# Designing a nanobody against 7,8-dihydroneopterin aldolase

The target is 7,8-dihydroneopterin aldolase from Rhodobium.

Target sequence: MADRIVLKNIVVHAFHGVHAEEARLGQRFEFDVACVTDTRDAGTSDDYSRALCYESLFRTVEDVATGSRYHLLEALAETVAARILERFETVSAVDITVRKPQAPIAGMFDFVAVEIFRERQ

Starting nanobody, numbered sequentially along the chain: QVQLQESGGGLVQAGGSLRLSCAASGNTFGIFYMGWYRQAPGKERELVAGIYLLGDAGYADSVKGRFTISRDNAKNTVYLQMNSLKPEDTAVYYCAVSALVPGHPYESEEYWGQGTQVTVSS

Folding the sequences together gives this model.
Amino acid sequence: MADRIVLKNIVVHAFHGVHAEEARLGQRFEFDVACVTDTRDAGTSDDYSRALCYESLFRTVEDVATGSRYHLLEALAETVAARILERFETVSAVDITVRKPQAPIAGMFDFVAVEIFRERQ
Amino acid sequence: QVQLQESGGGLVQAGGSLRLSCAASGNTFGIFYMGWYRQAPGKERELVAGIYLLGDAGYADSVKGRFTISRDNAKNTVYLQMNSLKPEDTAVYYCAVSALVPGHPYESEEYWGQGTQVTVSS
Repeated sequence: MADRIVLKNIVVHAFHGVHAEEARLGQRFEFDVACVTDTRDAGTSDDYSRALCYESLFRTVEDVATGSRYHLLEALAETVAARILERFETVSAVDITVRKPQAPIAGMFDFVAVEIFRERQ
Repeated sequence: QVQLQESGGGLVQAGGSLRLSCAASGNTFGIFYMGWYRQAPGKERELVAGIYLLGDAGYADSVKGRFTISRDNAKNTVYLQMNSLKPEDTAVYYCAVSALVPGHPYESEEYWGQGTQVTVSS
């Protein structure tokens, strides 16, 4: 398996969804991000300037999640993936999970999620 | 096909507390959202607080920290605990629920209670 930088369970309050209540009240959304990137140079040099910045990665996800409203988790996931690949040249691929624990389904469950994998073209 | 029965309104002095209740009956299976709204004379109806089926809740800025919404899913009942009441909280308070439309996965129907008067005297 290739080297990865991982952020697990980024929590954002946002207004995604098709129902009017979701647009008014918002809800919790959760993101997992795994970026495929070579970590050898940063790791062998102990030089932070050669590493993928975790803070920048976190802010990128947060900015996408709060910057616009999407009806579909699929669209939100695609946008996050595209923005990460655009901003971080050293990332060759990204795994994105978006979880929606309060999805409007008449039943009991932990969450609904979309999981995608996208490679740099 | 959802009926809502509200209770708990009344007259209270500033700084006091009230607890509103709203019980839903009828075809309650698809209810995913319950909320409280209010309307003061000469003003538009506004959201006070809302809560999703699985417990996530939100509040209007004007009531945050003073009001708490909760629900009992076994009883199909939503509550609004109102503390530190101010004269500007005076309004008719309405219970509302939203239910999914069977066979129409992106549609919901809203049901409203008759309203209960809350009056906060200075």

None of these binders has been made or assayed, so every structure and binding effect here is a prediction.

## 1. L54H

The first candidate, L54H in CDR2, scores below its parent, the starting nanobody. The binder's Leu54 rests against target residues Met108 and Phe109, and its backbone hydrogen bonds to the target's Gln102. Histidine keeps all of this and adds hydrogen bonds to the target backbone at Pro101 and Gly107, while the binder's Tyr33 picks up target Leu25.

The extra contacts do not account for a loss. One possibility is that a polar ring gives up too much contact with water to be worth burying beside methionine and phenylalanine.

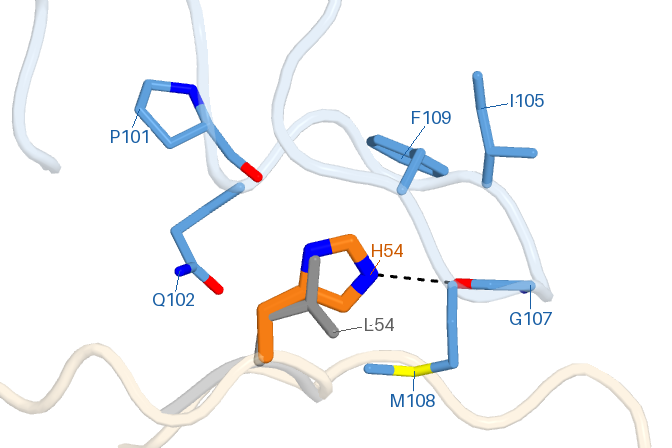
L54H near target Pro101, Gln102, Gly107, Met108 and Phe109, with the old side chain in gray, the new one in orange and the target in blue. Dashes in these pictures mark polar contacts in a single prediction; only those that persist from model to model count as bonds in the text.

## 2. L54N

Binding is predicted to be far worse with L54N. Asparagine is close to leucine in shape but ends in a polar amide, and the candidate cannot be placed reliably on the target. That is consistent with the target's Met108 and Phe109 preferring a hydrocarbon neighbor.

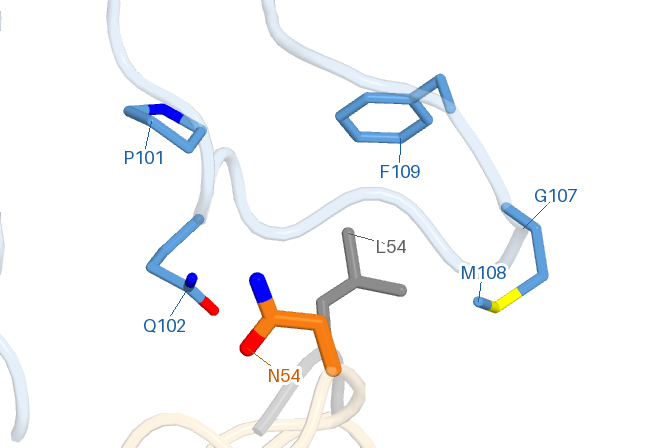
L54N with target Gln102, Met108 and Phe109.

## 3. G55P

One position further along CDR2, G55P gives a predicted loss. The binder's Gly55 only grazes target Gln102, yet with proline the binding mode becomes uncertain. Glycine permits backbone angles that proline forbids, so the replacement may distort the loop and displace its neighbors.

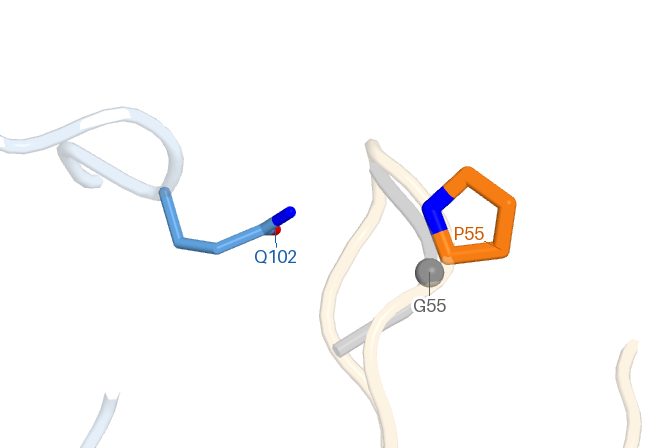
G55P beside target Gln102.

## 4. Y52V

Y52V, also in CDR2, is predicted to impair binding. The parent's Tyr52 lies against target Leu25, Gln27 and Gln102 and hydrogen bonds to the backbone of target Gly26. No dependable arrangement emerges with valine, which is probably too short to span that surface and has no polar group on its side chain.

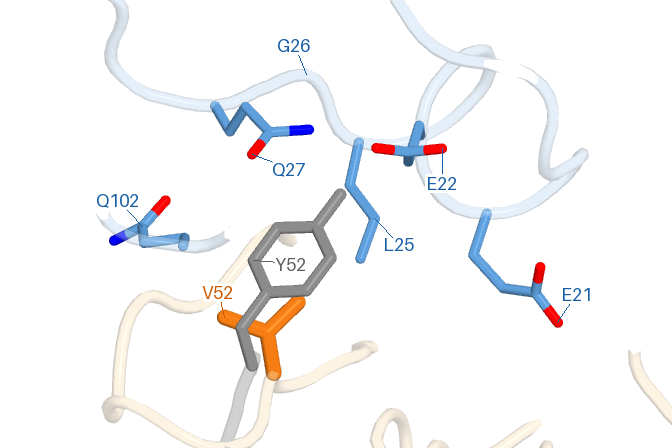
Y52V with target Leu25, Gly26, Gln27 and Gln102.

## 5. Y106F

In CDR3, Y106F leaves predicted binding about where it was. Tyrosine and phenylalanine both sit against the target's Val18, suggesting that the ring makes the contact and the hydroxyl adds little. With nothing gained, the parent keeps Tyr106.

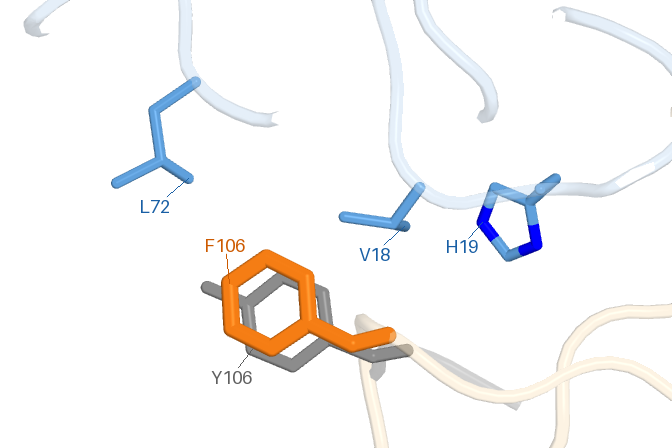
Y106F near target Val18, His19 and Leu72.

## 6. L100F

The CDR3 replacement L100F brings a large predicted loss. The binder's Leu100 nestles against Pro104 and Ile105 in a target loop, whereas the phenylalanine candidate has no clear docking position. Both side chains are hydrophobic, so shape is the likelier issue: a broad, rigid ring may not fit where leucine does.

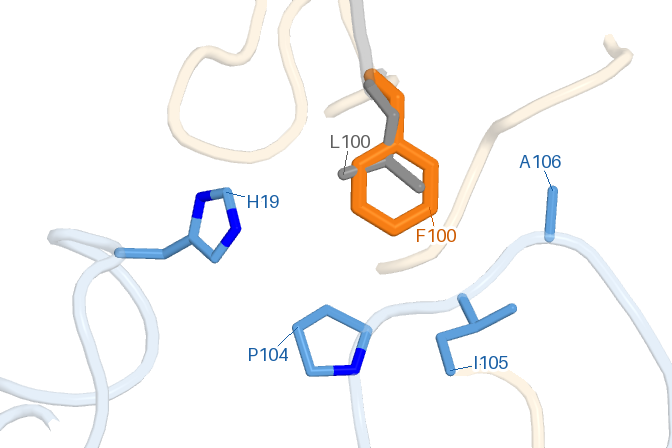
L100F beside target Pro104, Ile105 and Ala106.

## 7. L54T

L54T scores below the parent. Threonine is shorter and more polar than leucine, a poor match for the target's Met108 and Phe109, and the modelled complex is unreliable. Histidine, asparagine and threonine all fare worse here, which points to a preference for a nonpolar side chain. It is unclear why asparagine costs the most.

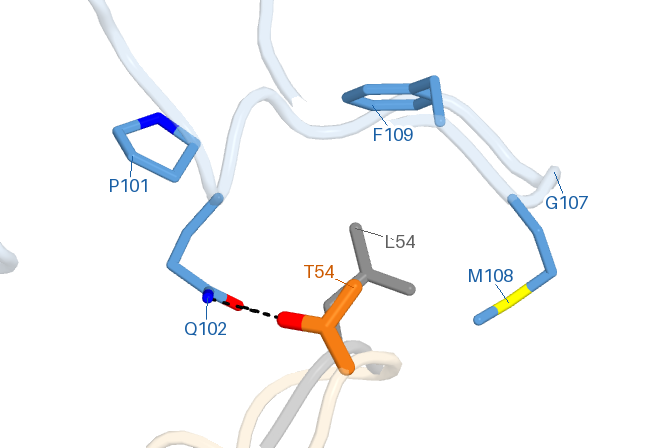
L54T with target Gln102, Met108 and Phe109.

## 8. D56L

With D56L in CDR2, the nanobody is predicted to bind worse. The parent's Asp56 hydrogen bonds to the backbone of target Arg28 and leans on target Gln102. A leucine side chain cannot hydrogen bond and may be ill suited to these polar surroundings, though the candidate's placement is too uncertain to confirm that.

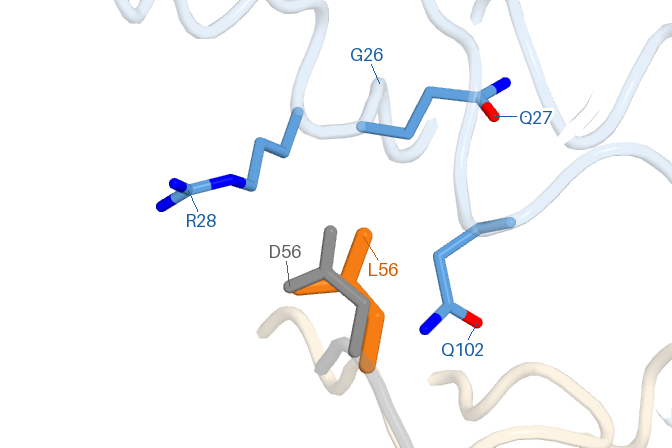
D56L near target Gln27, Arg28 and Gln102.

## 9. S98H

A predicted loss follows from S98H in CDR3. The binder's Ser98 sits close against target Glu21 and hydrogen bonds to it. Histidine can also donate a hydrogen bond to a carboxylate, but this candidate finds no convincing fit. Its ring may need more room than the serine site offers.

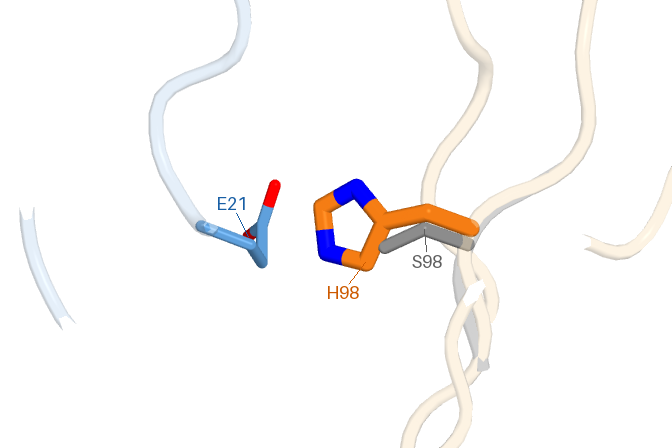
S98H beside target Glu21.

## 10. L100R

L100R is predicted to impair binding severely. It puts a long, charged side chain where leucine meets the target's nonpolar Pro104 and Ile105, and the way the proteins meet is left unresolved. Together with phenylalanine, arginine suggests that this position has little tolerance for anything larger than leucine.

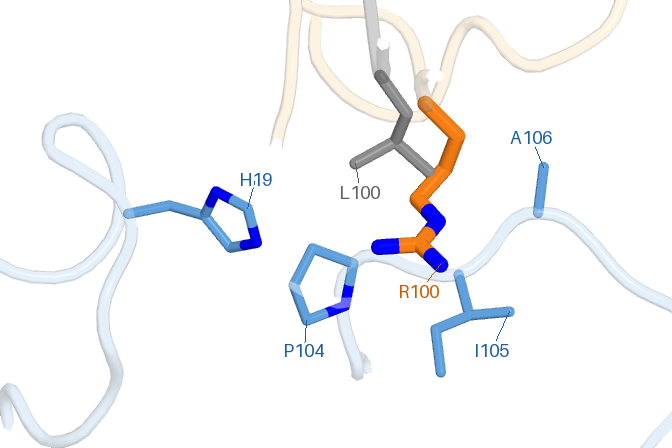
L100R with target Pro104, Ile105 and Ala106.

## 11. L53Y

The CDR2 replacement L53Y is predicted to improve binding. The binder's Leu53 only brushes target Gln102, Ile105 and Gly107, while tyrosine settles against target Ala106 and Gly107. Such small residues leave the backbone accessible, and a flat ring lying over them plausibly explains the gain.

The surrounding contacts shift too. The binder's Phe29 leaves target Ala106, and the backbone hydrogen bond to target Gln102 passes from binder Leu54 to Asp56. Asp56 also gives up its bond to target Arg28, so that particular bond appears dispensable. This candidate becomes the parent.

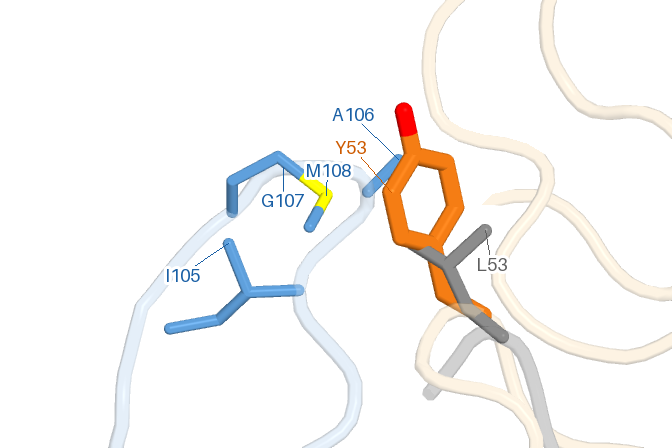
L53Y near target Ile105, Ala106, Gly107 and Met108.

## 12. Y52L

Y52L scores far below the new parent. Leucine still touches target Leu25 and Gln27, but it loses tyrosine's contact with target Gln102 and the hydrogen bond to the Gly26 backbone. The binder's Ser108 also loses a hydrogen bond to target His19.

There are some additions: binder Tyr33 meets target Leu25, binder Leu47 meets target Arg24, and binder Leu54 regains its backbone bond to Gln102. These do not compensate, which suggests that position 52 needs more than hydrophobic packing alone.

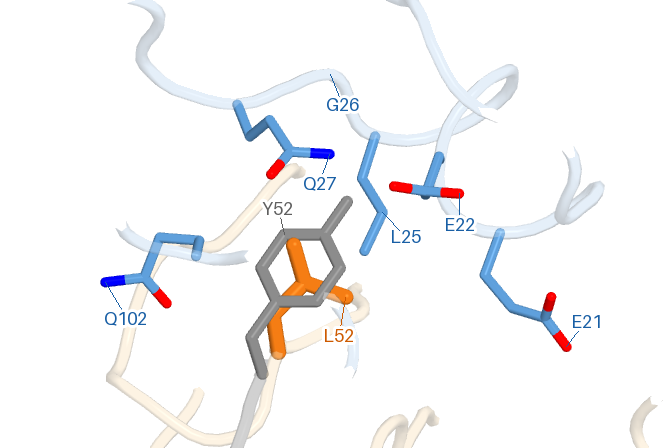
Y52L with target Leu25, Gly26, Gln27 and Gln102.

## 13. Y52Q

Y52Q produces a large predicted loss. Glutamine can form hydrogen bonds, but it lacks the broad face that tyrosine presents to target Leu25, Gln27 and Gln102. The candidate has no well-defined position on the target, so a flexible polar group seems an inadequate substitute for the ring.

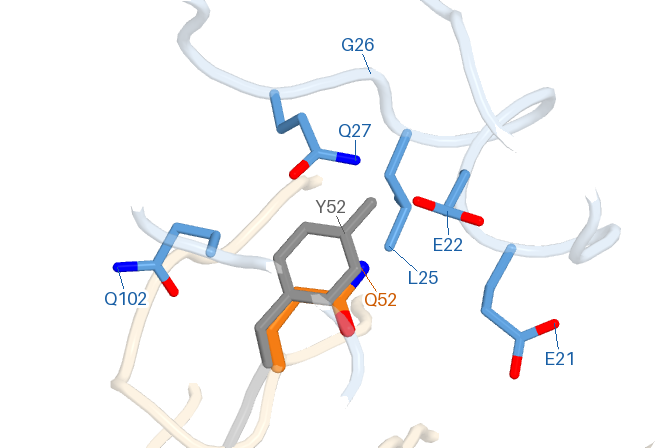
Y52Q near target Leu25, Gly26, Gln27 and Gln102.

## 14. Y52W

Y52W scores about level with the parent. Tryptophan preserves tyrosine's contacts, including the hydrogen bond to the backbone of target Gly26, and extends to target Glu21 and Glu22. The bond between binder Ser108 and target His19 disappears, perhaps offsetting the added surface.

Tyrosine and tryptophan both combine an aromatic face with a hydrogen bond donor, a pairing that valine, leucine and glutamine lack. The parent retains Tyr52.

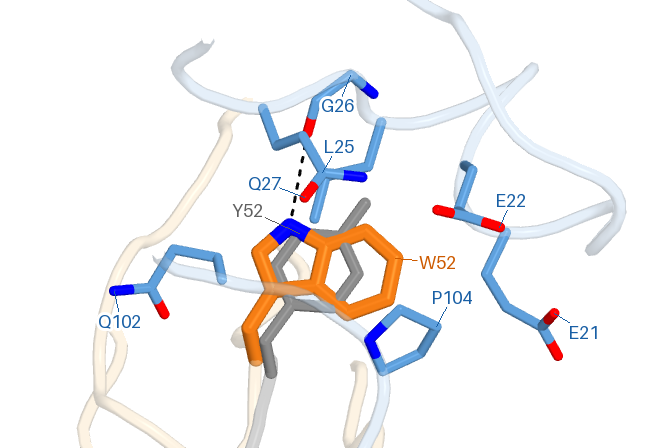
Y52W with target Glu21, Glu22, Leu25, Gly26, Gln27 and Gln102.

## 15. F32W

In CDR1, F32W yields a large predicted gain. The binder's Phe32 contacts target His19 and Pro104. Tryptophan holds on to both and also reaches Glu21 and Glu22 in a target helix, with no contacts lost elsewhere.

The larger ring probably fills space that phenylalanine leaves open, and even charged glutamates have hydrocarbon stems to pack against. Tryptophan at position 52 reaches the same glutamates without a gain, so the benefit seems to depend on where the ring is anchored. The new parent is F32W+L53Y.

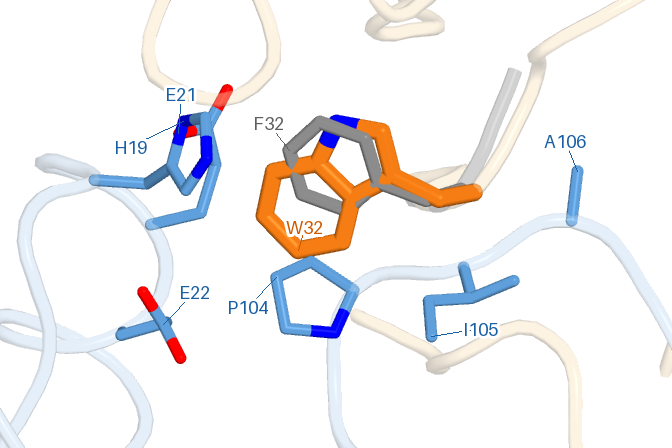
F32W among target His19, Glu21, Glu22 and Pro104.

## 16. Y52E

The Y52E candidate is predicted to bind far worse than this parent, and its orientation on the target is in doubt. Glutamate removes the aromatic face and hydrogen bond donor, and it would bring a negative charge near the target's Glu21 and Glu22. Repulsion may contribute, but neutral glutamine also suffers a large loss, so charge need not be the main cause.

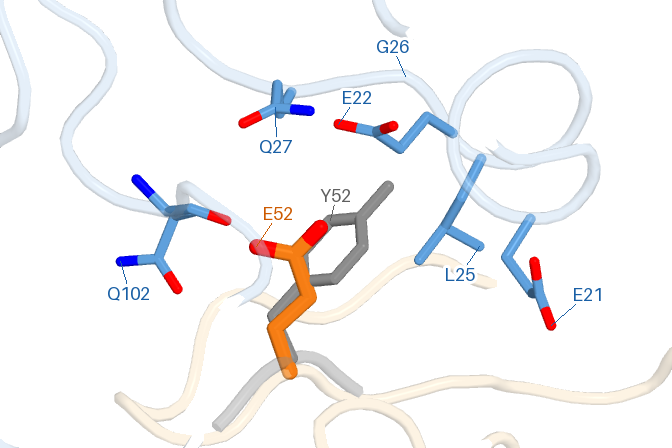
Y52E laid onto the earlier design's pose, with target Glu21, Glu22, Leu25, Gly26, Gln27 and Gln102.

## The resulting nanobody

The best design is F32W+L53Y. It has a confidently modelled interface and is predicted to bind far better than the starting nanobody.

Final sequence: QVQLQESGGGLVQAGGSLRLSCAASGNTFGIWYMGWYRQAPGKERELVAGIYYLGDAGYADSVKGRFTISRDNAKNTVYLQMNSLKPEDTAVYYCAVSALVPGHPYESEEYWGQGTQVTVSS

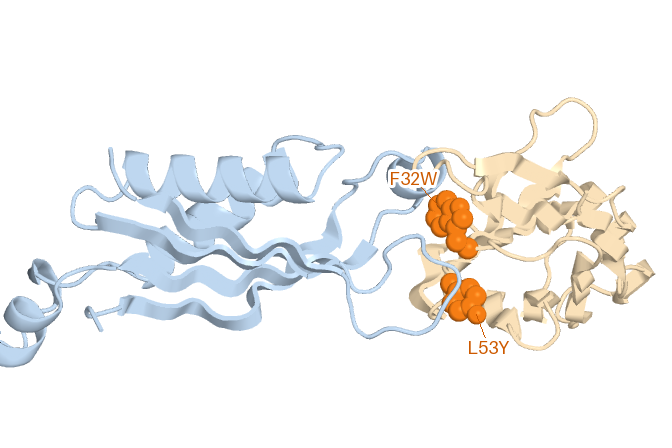
The whole final complex, with the target in pale blue, the binder in pale orange and the side chains changed by F32W+L53Y as orange spheres.

## What this target wants from a binder

The predictions favor aromatic rings at the heart of the interface. Binder position 32 does best with tryptophan, which covers target His19, Glu21, Glu22 and Pro104. Position 53 prefers tyrosine to leucine over target Ala106 and Gly107. Position 52 appears to need a ring that can also hydrogen bond to the backbone of target Gly26, and either tyrosine or tryptophan serves.

Around these, the models favor nonpolar Leu54 against target Met108 and Phe109, polar Asp56 beside target Gln102, and small Ser98 bonded to target Glu21. Binder position 106 accepts tyrosine or phenylalanine against target Val18. Leucine remains the preferred residue of those tried at position 100, although its original packing is not among the final design's contacts.

The predictions argue against nonaromatic residues at binder position 52, polar ones at 54, proline at 55, leucine at 56, and bulkier side chains at 98 or 100. Extra contacts alone do not ensure a predicted gain: both gains come from placing a larger ring where the target seems to have room for it.